User: The target is the uncharacterized protein MJ0287 from Methanocaldococcus jannaschii: MRIPPPLSNNKNRNRRYKRSQFEVIFEILHIIKEGEQIKTRIMYAANLDWRNFSKYIDFLISNGFIKKNKEKFELTELGKKLYSSLYELFEIMNSKP

The starting antibody Fv, numbered sequentially along each chain, is: VH: QVQLVQSGAEVKKPGASVKVSCKAFGYKVPVFEIHWVRQAPGQGLEWVGWILESTGLSRYAQKFQGRVTMTRDTSISTAYMELSRLRSDDTAVYYCARLSLLLGGGFGSWGQGTMVTVSS VL: DIQMTQSPSSVSASVGDRVTIACQASQYISNNLNWYQQRPGKAPQLLIYAASSLHSGVPSRFSGSGSGTDFTLTINSLQPEDFATYYCQQSYSRPTTFGGGTKLEIK

In silico complex, binder last:
């Protein structure tokens, strides 16, 4: 299994930050779970451009983690499981032996 | 092993604002929620809200909507809670705590607390 | 919102006693119930999570039980350091909510 690289978000240093794909997926799921269900609001909160956001949304829909109902996205039961699993993954990554 | 260290005590007059900081140590990625919980003298625990460190997404208890703002600066591993239009019943110790899903959604790490006193 | 009711609000006990503290949720919360100990002047510390799992470093004299709506924290053979205030917290539904606390005093 490939370990994703750490993500560093430093707005005050004018440096580019690179989130792993798992971090971006988690953030989108978290945003939707917490009630931001409109496409453009999710994209803004996840700090993604349209092209990359569309790729993540297409992945999440086609694999059954989110669903769209009248322009609103919701987590499926499988999506909720993915959310929790990713949070726990990051807790493990943040742990010391 | 994640440690949370809070800023020092504050004394404020009614109508002012206070901003409390919570610095996290011992993490590698900023994917964790910081929750804020306050405790008035001799009283129980009252949930104020949370912020996700990585995105800055936050949610507040209804009681604090319009008076509380939670922010973060991931470059220095710090979350902030700002409470405005202070009144005497805002006098309390303010704690930050990290949510852990591995601990059943409990708070396994707490800051030491920041006393905020609001008096004329 | 889910209301958490703790009883009793205070209890006096002696070293060596067995103490039981109750926590009741206003609706079903599965086993998503956590217990905290708060000593005077200190931050709360997690004791038990998921109703019955002991947090790291917590003495085995502490135990938790229950599921659904009714939960119990038990302290066997009370020690001097156990005189503190205890809180339950549900983590089933947001917003997370705390019980009102139980103050355990030395008799």
């Amino acid at each position: 299994m490939r370990i994703p690289p750490p993500l560093s978000n430093n707005k005050n240093r004018n440096r580019r930050y690179k989130r792993s794909q798992f971090e971006v997926i988690f953030e989108i799921l978290h945003i939707i779970k917490e009630g931001e269900q409109i496409k453009t609001r999710i994209m803004y909160a996840a700090n993604l451009d349209w092209r990359n956001f569309s790729k993540y949304i297409d992945f999440l829909i086609s694999n059954g983690f989110i669903k769209k109902n009248k322009e609103k996205f919701e987590l499926t039961e499988l999506g909720k499981k993915l959310y929790s699993s990713l949070y726990e993954l990051f807790e493990i990554m943040n742990s010391k032996p | 092993q994640v440690q949370l260290v809070q800023s020092g005590a504050e004394v404020k007059k009614p109508g002012a604002s206070v901003k409390v900081s919570c610095k996290a140590f011992g993490y590698k990625v900023p994917v964790f929620e910081i929750h804020w919980v306050r405790q008035a003298p001799g009283q129980g625990l009252e949930w104020v809200g949370w912020i996700l460190e990585s995105t800055g997404l936050s949610r507040y208890a209804q009681k604090f909507q319009g008076r509380v703002t939670m922010t973060r600066d991931t470059s220095i591993s710090t979350a902030y809670m700002e409470l405005s239009r202070l009144r005497s019943d805002d006098t309390a110790v303010y704690y930050c705590a990290r949510l852990s899903l591995l601990l059943g959604g409990g708070f396994g790490s707490w800051g030491q607390g920041t006393m905020v006193t609001v008096s004329s | 919102d889910i209301q958490m009711t703790q009883s009793p609000s205070s209890v006096s006990a002696s070293v060596g006693d067995r103490v039981t503290i109750a926590c009741q949720a206003s609706q079903y919360i599965s086993n998503n119930l956590n217990w905290y100990q708060q000593r005077p002047g200190k931050a709360p510390q997690l004791l038990i999570y998921a109703a019955s799992s002991l947090h790291s470093g917590v003495p085995s004299r502490f135990s938790g039980s229950g599921s659904g709506t009714d939960f119990t924290l038990t302290i066997n053979s009370l020690q001097p350091e156990d005189f503190a205030t205890y809180y339950c917290q549900q983590s089933y539904s947001r917003p997370t909510t705390f019980g009102g606390g139980t103050k355990l005093e030395i008799k």

All structures and outcomes here are computed predictions, not laboratory measurements.

Is binding lower or higher after heavy P30R, V31M and L101F?

Reply: Higher, by prediction, so all three enter the working design. Heavy Pro30 only grazes target Glu23, whereas Arg30 rests against target Tyr17. Heavy Met31 keeps valine's contacts with target Phe26 and Phe90 and also reaches Glu23 and Glu27. Heavy Phe101 adds target Tyr83 and Glu88 to leucine's Ser84 and Tyr87. Larger side chains may cover these helices better, but no single substitution can take the credit.

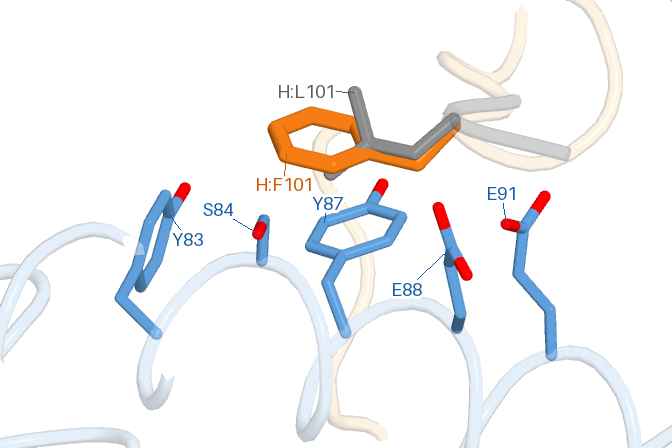
Heavy L101F, with the old side chain gray, the new one orange, and target Tyr83, Ser84, Tyr87, Glu88 and Glu91 blue. Dashes in these pictures mark polar contacts in a single prediction; some don't hold up in repeat predictions, and the text doesn't count them.

User: How would you describe the impact of heavy L102Y?

Reply: Strongly negative in the prediction, so leucine stays. Heavy Leu102, in CDR-H3, lies against target Glu88 and Glu91. Tyrosine keeps the backbone hydrogen bond to Glu91 but loses that packing, and heavy Phe101 loses target Glu88. The ring probably fits this helix surface poorly.

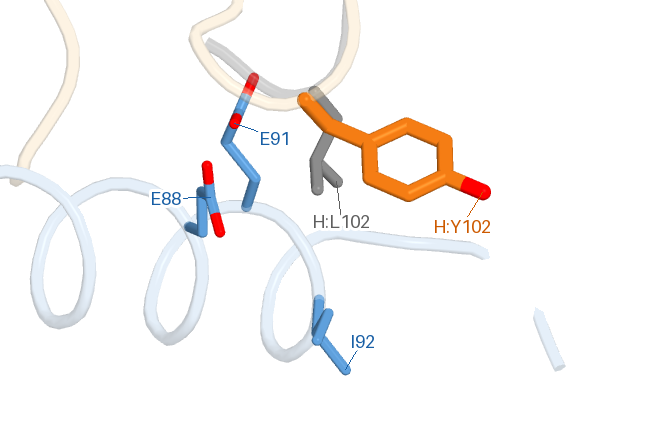
Heavy L102Y with target Glu88, Glu91 and Ile92.

User: Does the variant with heavy K28L and T55V gain or lose affinity?

Reply: It is predicted to lose a great deal and is dropped. In the working design, heavy Lys28 hydrogen-bonds with target Asn94 and Ser95, and heavy Thr55 touches target Glu27. Both substitutions remove polar groups beside polar partners, which may be costly, but the variant cannot be placed reliably enough to check.

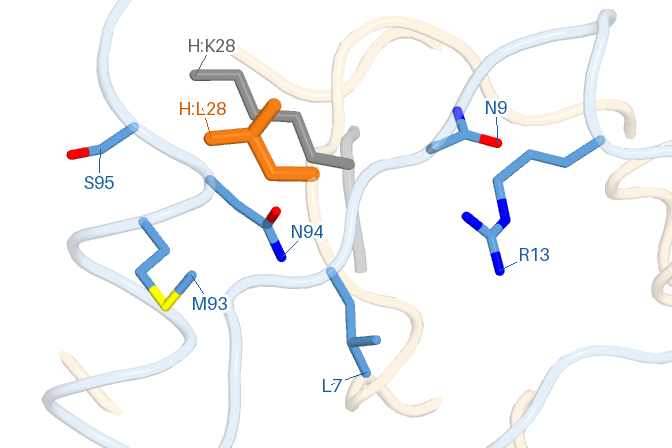
Heavy K28L with target residues including Met93, Asn94 and Ser95.

User: Is heavy G106A with light Y92D an upgrade over the working design?

Reply: Yes, a predicted upgrade, and both are carried forward. Neither position, in CDR-H3 and CDR-L3 respectively, touches the target consistently before or after, so contacts do not explain the gain. Alanine might stiffen its loop, but that is conjecture.

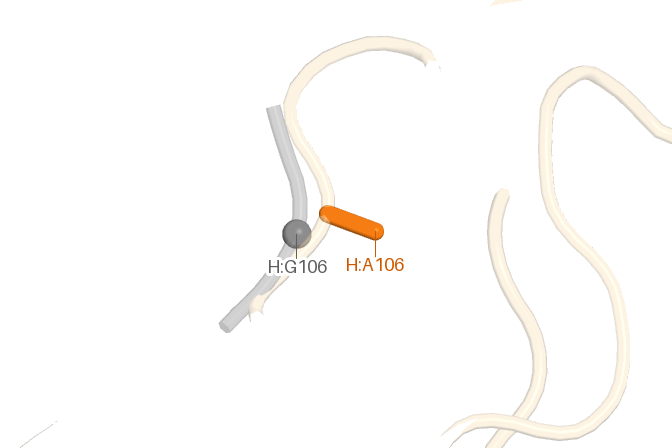
Heavy G106A, with no target residue near enough to show.

User: How do heavy M31V and G105Y with light P95S look for binding?

Reply: Very poor; modelled binding falls sharply, and none is kept. Heavy Val31 gives up target Glu23 and Glu27, though its backbone bonds to Asn94. Heavy Tyr105 merely brushes target Tyr83, and light position 95 stays out of contact. Replacing a glycine and a proline could reshape the loops, so valine may not be responsible.

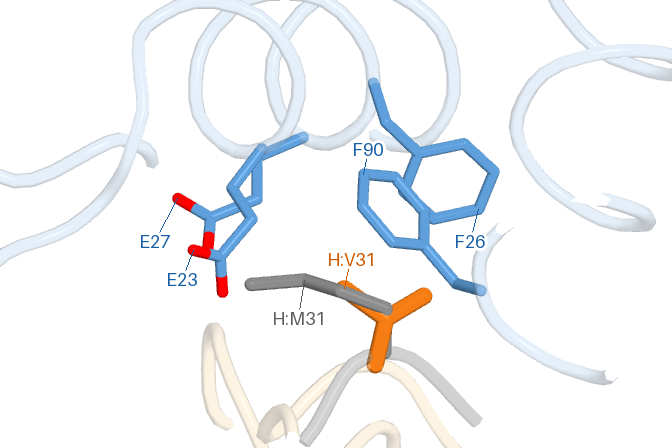
Heavy M31V with target Glu23, Phe26, Glu27 and Phe90.

User: True or false: with heavy M31I and L99I, binding about equals that of the working design.

Reply: False; predicted binding is worse, so the pair is set aside. Heavy Ile31 trades target Glu23 for Tyr87 and a backbone bond to Asn94. Heavy Leu99 packs against target Tyr87 and bonds to it through the backbone, whereas Ile99 hardly reaches it. Heavy Glu33 also loses its bond to that tyrosine, so a looser hold there may contribute.

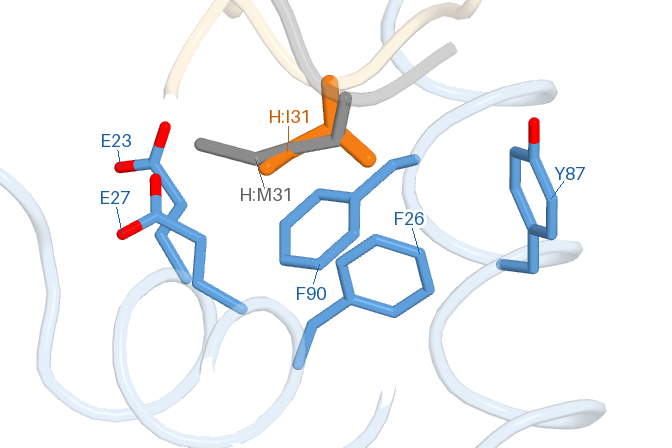
Heavy M31I with target Glu23, Phe26, Glu27, Tyr87 and Phe90.

User: Is binding lower or higher after heavy S58A?

Reply: Neither; it is computed to be essentially the same, and serine stays. This CDR-H2 position makes no lasting target contact with either side chain, which probably explains why the hydroxyl is dispensable.

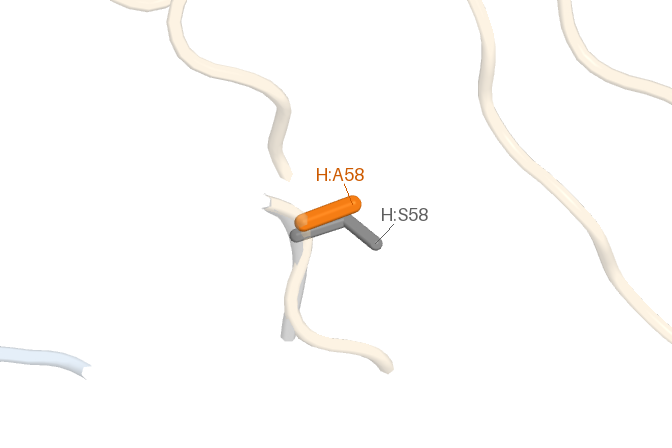
Heavy S58A, with no target residue within drawing range.

User: What is the impact of heavy V29N, W50K and R59H?

Reply: Negligible, by prediction, so the working design stands. Heavy Asn29 keeps valine's contacts and adds hydrogen bonds to target Phe90 and Asn94. Heavy Lys50 replaces tryptophan's packing against target His30 and Glu34 with a salt bridge to Glu34, which heavy His59 also engages more fully than arginine does. The new polar contacts may only repay the lost packing and the cost of shedding water.

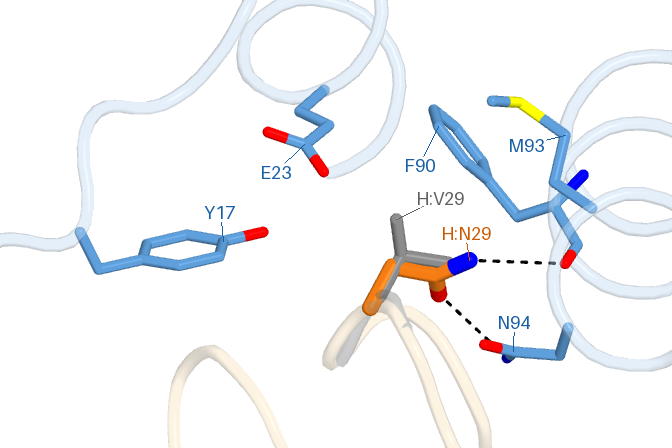
Heavy V29N with target Tyr17, Glu23, Phe90, Met93 and Asn94.

User: Tell me whether heavy K28I, M31I and F101R together gain or lose affinity.

Reply: They lose predicted affinity and are not adopted. Heavy Ile28 adds contact with target Met93 and Lys96, but heavy Ile31 lets go of target Glu23 and Glu27. Heavy Arg101 hydrogen-bonds to target Ser84 while losing Tyr83 and Glu88, and the backbone bonds to target Tyr87 disappear. These losses along the helices plausibly outweigh the additions.

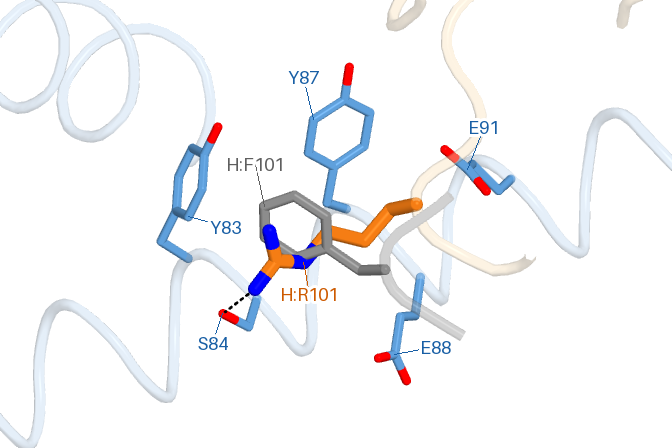
Heavy F101R with target Tyr83, Ser84, Tyr87, Glu88 and Glu91.

User: Is heavy L102Y an upgrade on the current working design?

Reply: No, it is again a large predicted downgrade and is dropped. This time tyrosine touches target Glu88 and Ile92, but still lacks leucine's packing against Glu91. Heavy Glu33 and Leu99 lose their bonds to target Tyr87, suggesting that the ring disturbs the surrounding fit.

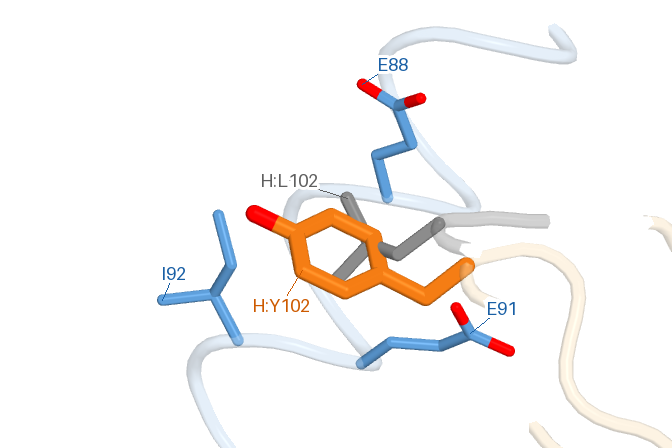
Heavy L102Y beside target Glu88, Glu91 and Ile92.

User: How do heavy V29F, L52F and L99I look?

Reply: Unremarkable, with modelled binding about unchanged, so none is kept. Heavy Phe29 loses valine's hold on target Phe90 and Asn94, and heavy Ile99 only skims target Tyr87. Heavy Phe52 covers target Phe26 and His30 as leucine does. New contacts, including heavy Phe32 against target Tyr87, may compensate.

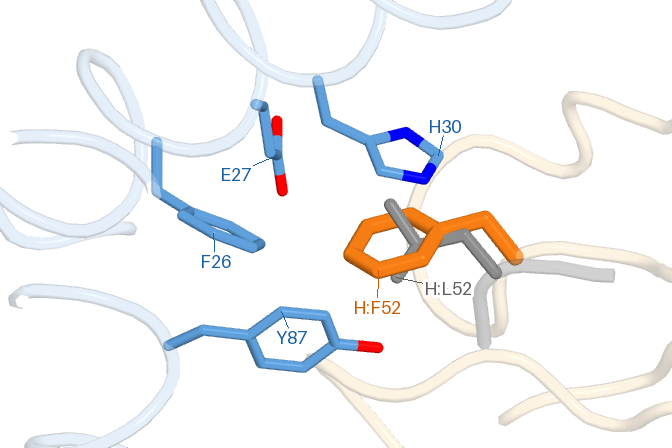
Heavy L52F with target Phe26, Glu27, His30 and Tyr87.

User: Claim: the heavy L102K variant and the working design bind about equally. True or false?

Reply: False; the variant is predicted to bind far worse, and leucine remains. Lysine still lies against target Glu88 and Glu91 but forms no salt bridge with either. Meanwhile, heavy Leu99 loses packing with target Tyr87, and heavy Phe101 with target Glu88. Taken with tyrosine, this suggests that the site prefers leucine's size and nonpolar shape despite the nearby acids.

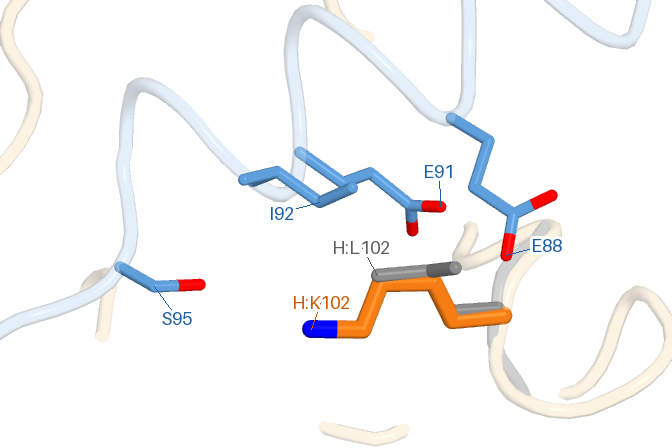
Heavy L102K with target Glu88, Glu91, Ile92 and Ser95.

User: Is binding lower or higher after heavy M31I and F101I?

Reply: Neither; the prediction is about level, and the working design stays. Heavy Ile31 exchanges target Glu23 for Tyr87 and Asn94, while packing by heavy Ile101 shrinks to target Tyr87. The backbone bonds to that tyrosine also go, so losing them is not always costly. The contacts do not explain this tolerance well.

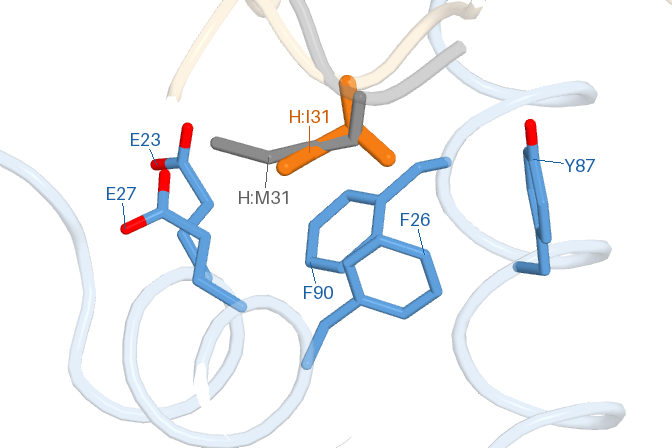
Heavy M31I beside target Glu23, Phe26, Glu27, Tyr87 and Phe90.

User: How would you describe the impact of heavy Y27Q?

Reply: Positive, according to the prediction, and it joins the working design. Heavy Tyr27 leans on target Asn94, which glutamine scarcely touches. However, heavy Val29 now packs against that asparagine, and heavy Phe32 against target Tyr87 and Phe90. Removing the ring may let the rest of CDR-H1 settle closer.

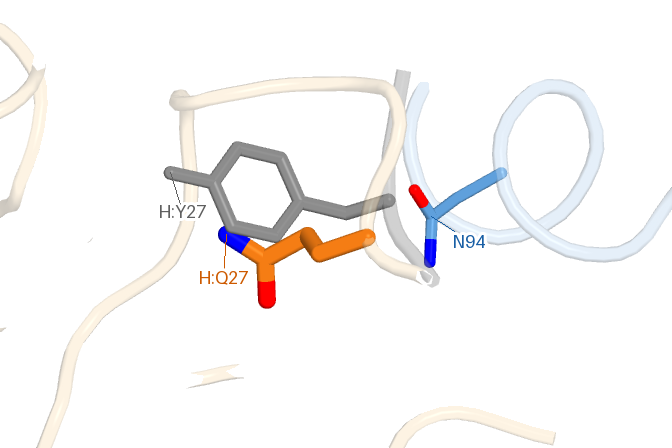
Heavy Y27Q with target Asn94.

User: Does pairing heavy M31I with F101R gain or lose affinity?

Reply: It loses computed affinity and is set aside. Heavy Ile31 gives up target Glu27, and heavy Arg101 bonds to target Ser84 but loses Glu88. Since Ile31 with Ile101 is tolerated in an earlier step, arginine is the likelier cause, although the backgrounds differ at heavy position 27.

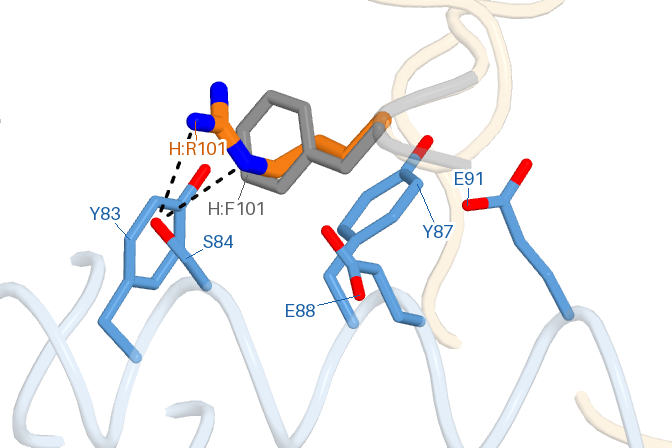
Heavy F101R beside target Tyr83, Ser84, Tyr87, Glu88 and Glu91.

User: Are heavy L52N, L99K and L102V an upgrade?

Reply: No, they are a steep predicted downgrade, and the leucines stay. Between them, these leucines cover target Phe26, His30, Tyr87, Glu88 and Glu91. Removing so much nonpolar surface probably hurts, but the variant has no dependable bound arrangement from which to read new contacts.

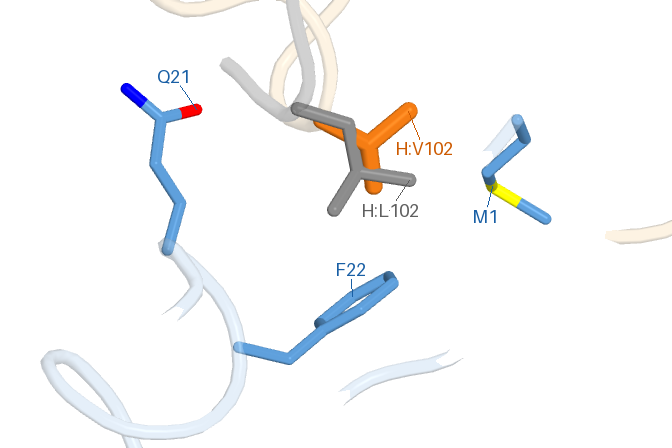
Heavy L102V, with the old binder laid onto the new pose and target Met1, Gln21 and Phe22 shown.

User: How do heavy Q27Y, M31V and L52S look?

Reply: Very poor; expected binding deteriorates greatly, and all are discarded. The variant's placement is too uncertain to interpret. It undoes the helpful heavy Gln27 and shortens both heavy Met31 and Leu52, which meet target Phe26, so the losses may compound.

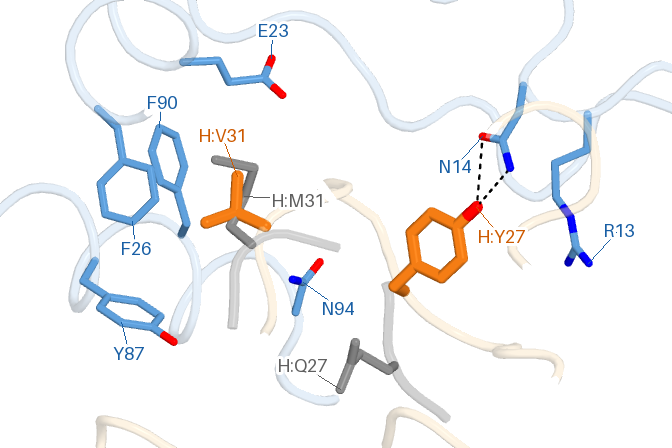
Heavy M31V and Q27Y with target residues including Glu23, Phe26, Phe90 and Asn94.

User: True or false: heavy Q27Y, L52F and F101I leave binding about equal.

Reply: False; modelled binding is worse, so nothing changes. Heavy Phe52 retains target Phe26 and His30, while heavy Ile101 packs only against target Tyr87. Heavy Tyr27 regains target Asn94, but the packing that heavy Val29 and Phe32 gain with glutamine vanishes. That reversal is a plausible cause, as the other substitutions each appear in neutral variants.

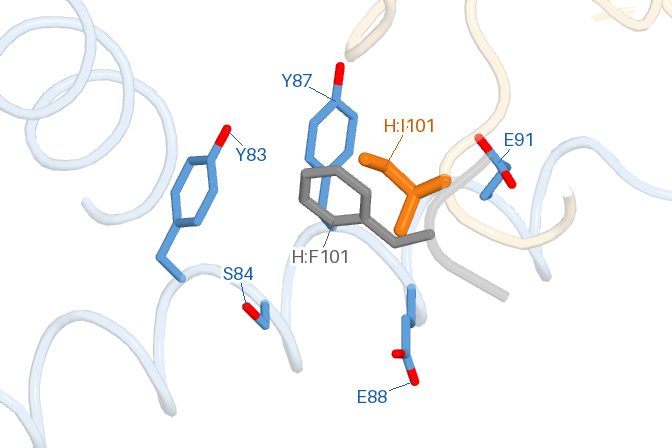
Heavy F101I with target Tyr83, Ser84, Tyr87, Glu88 and Glu91.

User: Is binding lower or higher after heavy M31V and F101L?

Reply: Neither; it is predicted to be much the same, and the working design holds. Heavy Leu101 reaches the same target residues as phenylalanine. Heavy Val31 loses target Phe26 and Glu27, and heavy Arg30 shifts from target Tyr17 to Arg16. Both substitutions restore starting residues, so methionine and phenylalanine seem dispensable in this background.

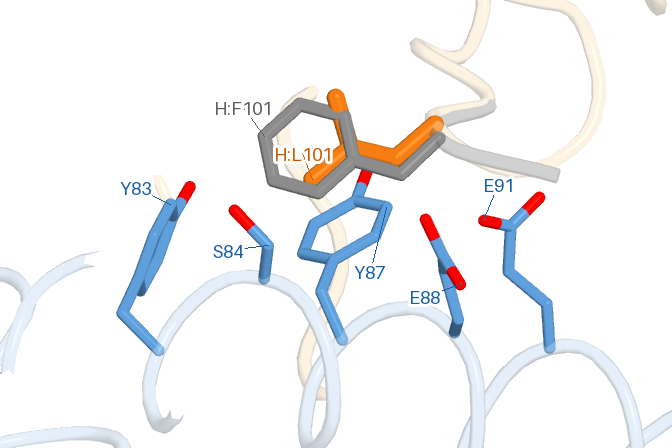
Heavy F101L with target Tyr83, Ser84, Tyr87, Glu88 and Glu91.

User: Which design is best overall?

Reply: It carries heavy Y27Q, P30R, V31M, L101F and G106A with light Y92D. It is predicted to bind far better than the start, with a confidently modelled interface: VH: QVQLVQSGAEVKKPGASVKVSCKAFGQKVRMFEIHWVRQAPGQGLEWVGWILESTGLSRYAQKFQGRVTMTRDTSISTAYMELSRLRSDDTAVYYCARLSFLLGGAFGSWGQGTMVTVSS VL: DIQMTQSPSSVSASVGDRVTIACQASQYISNNLNWYQQRPGKAPQLLIYAASSLHSGVPSRFSGSGSGTDFTLTINSLQPEDFATYYCQQSDSRPTTFGGGTKLEIK

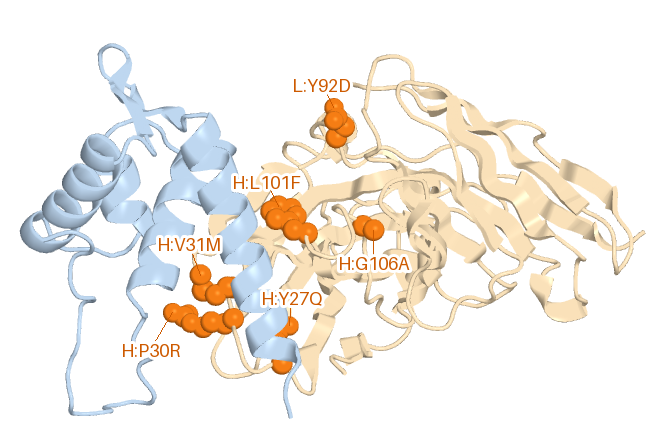
The whole complex, with the target pale blue, the binder pale orange and side chains that differ from the start as orange spheres.

User: What does this target want from a binder?

Reply: The predictions favor mostly nonpolar heavy-chain packing across two helical stretches. On one, heavy Phe32, Leu99, Phe101 and Leu102 cover the region around target Tyr87 and Glu91, with hydrogen bonds to both. Leucine at heavy 102 is the clearest preference. Heavy 101 accepts phenylalanine, leucine or isoleucine in some combinations, whereas both arginine variants fare worse.

On the other, heavy Met31 and Leu52 meet target Phe26, while heavy Trp50, heavy Arg59 and light Arg94 gather around target Glu34. Heavy 31 and 52 can take other hydrophobic residues depending on context, and polar alternatives around that glutamate bring no net gain as tested.

The predictions also favor glutamine over tyrosine at heavy 27, and heavy Ala106 paired with light Asp92. They argue against tyrosine or lysine at heavy 102, against replacing several interface leucines at once, and against making heavy 28 and 55 nonpolar together. Small polar residues at heavy 52 are also suspect, though they appear only alongside other substitutions.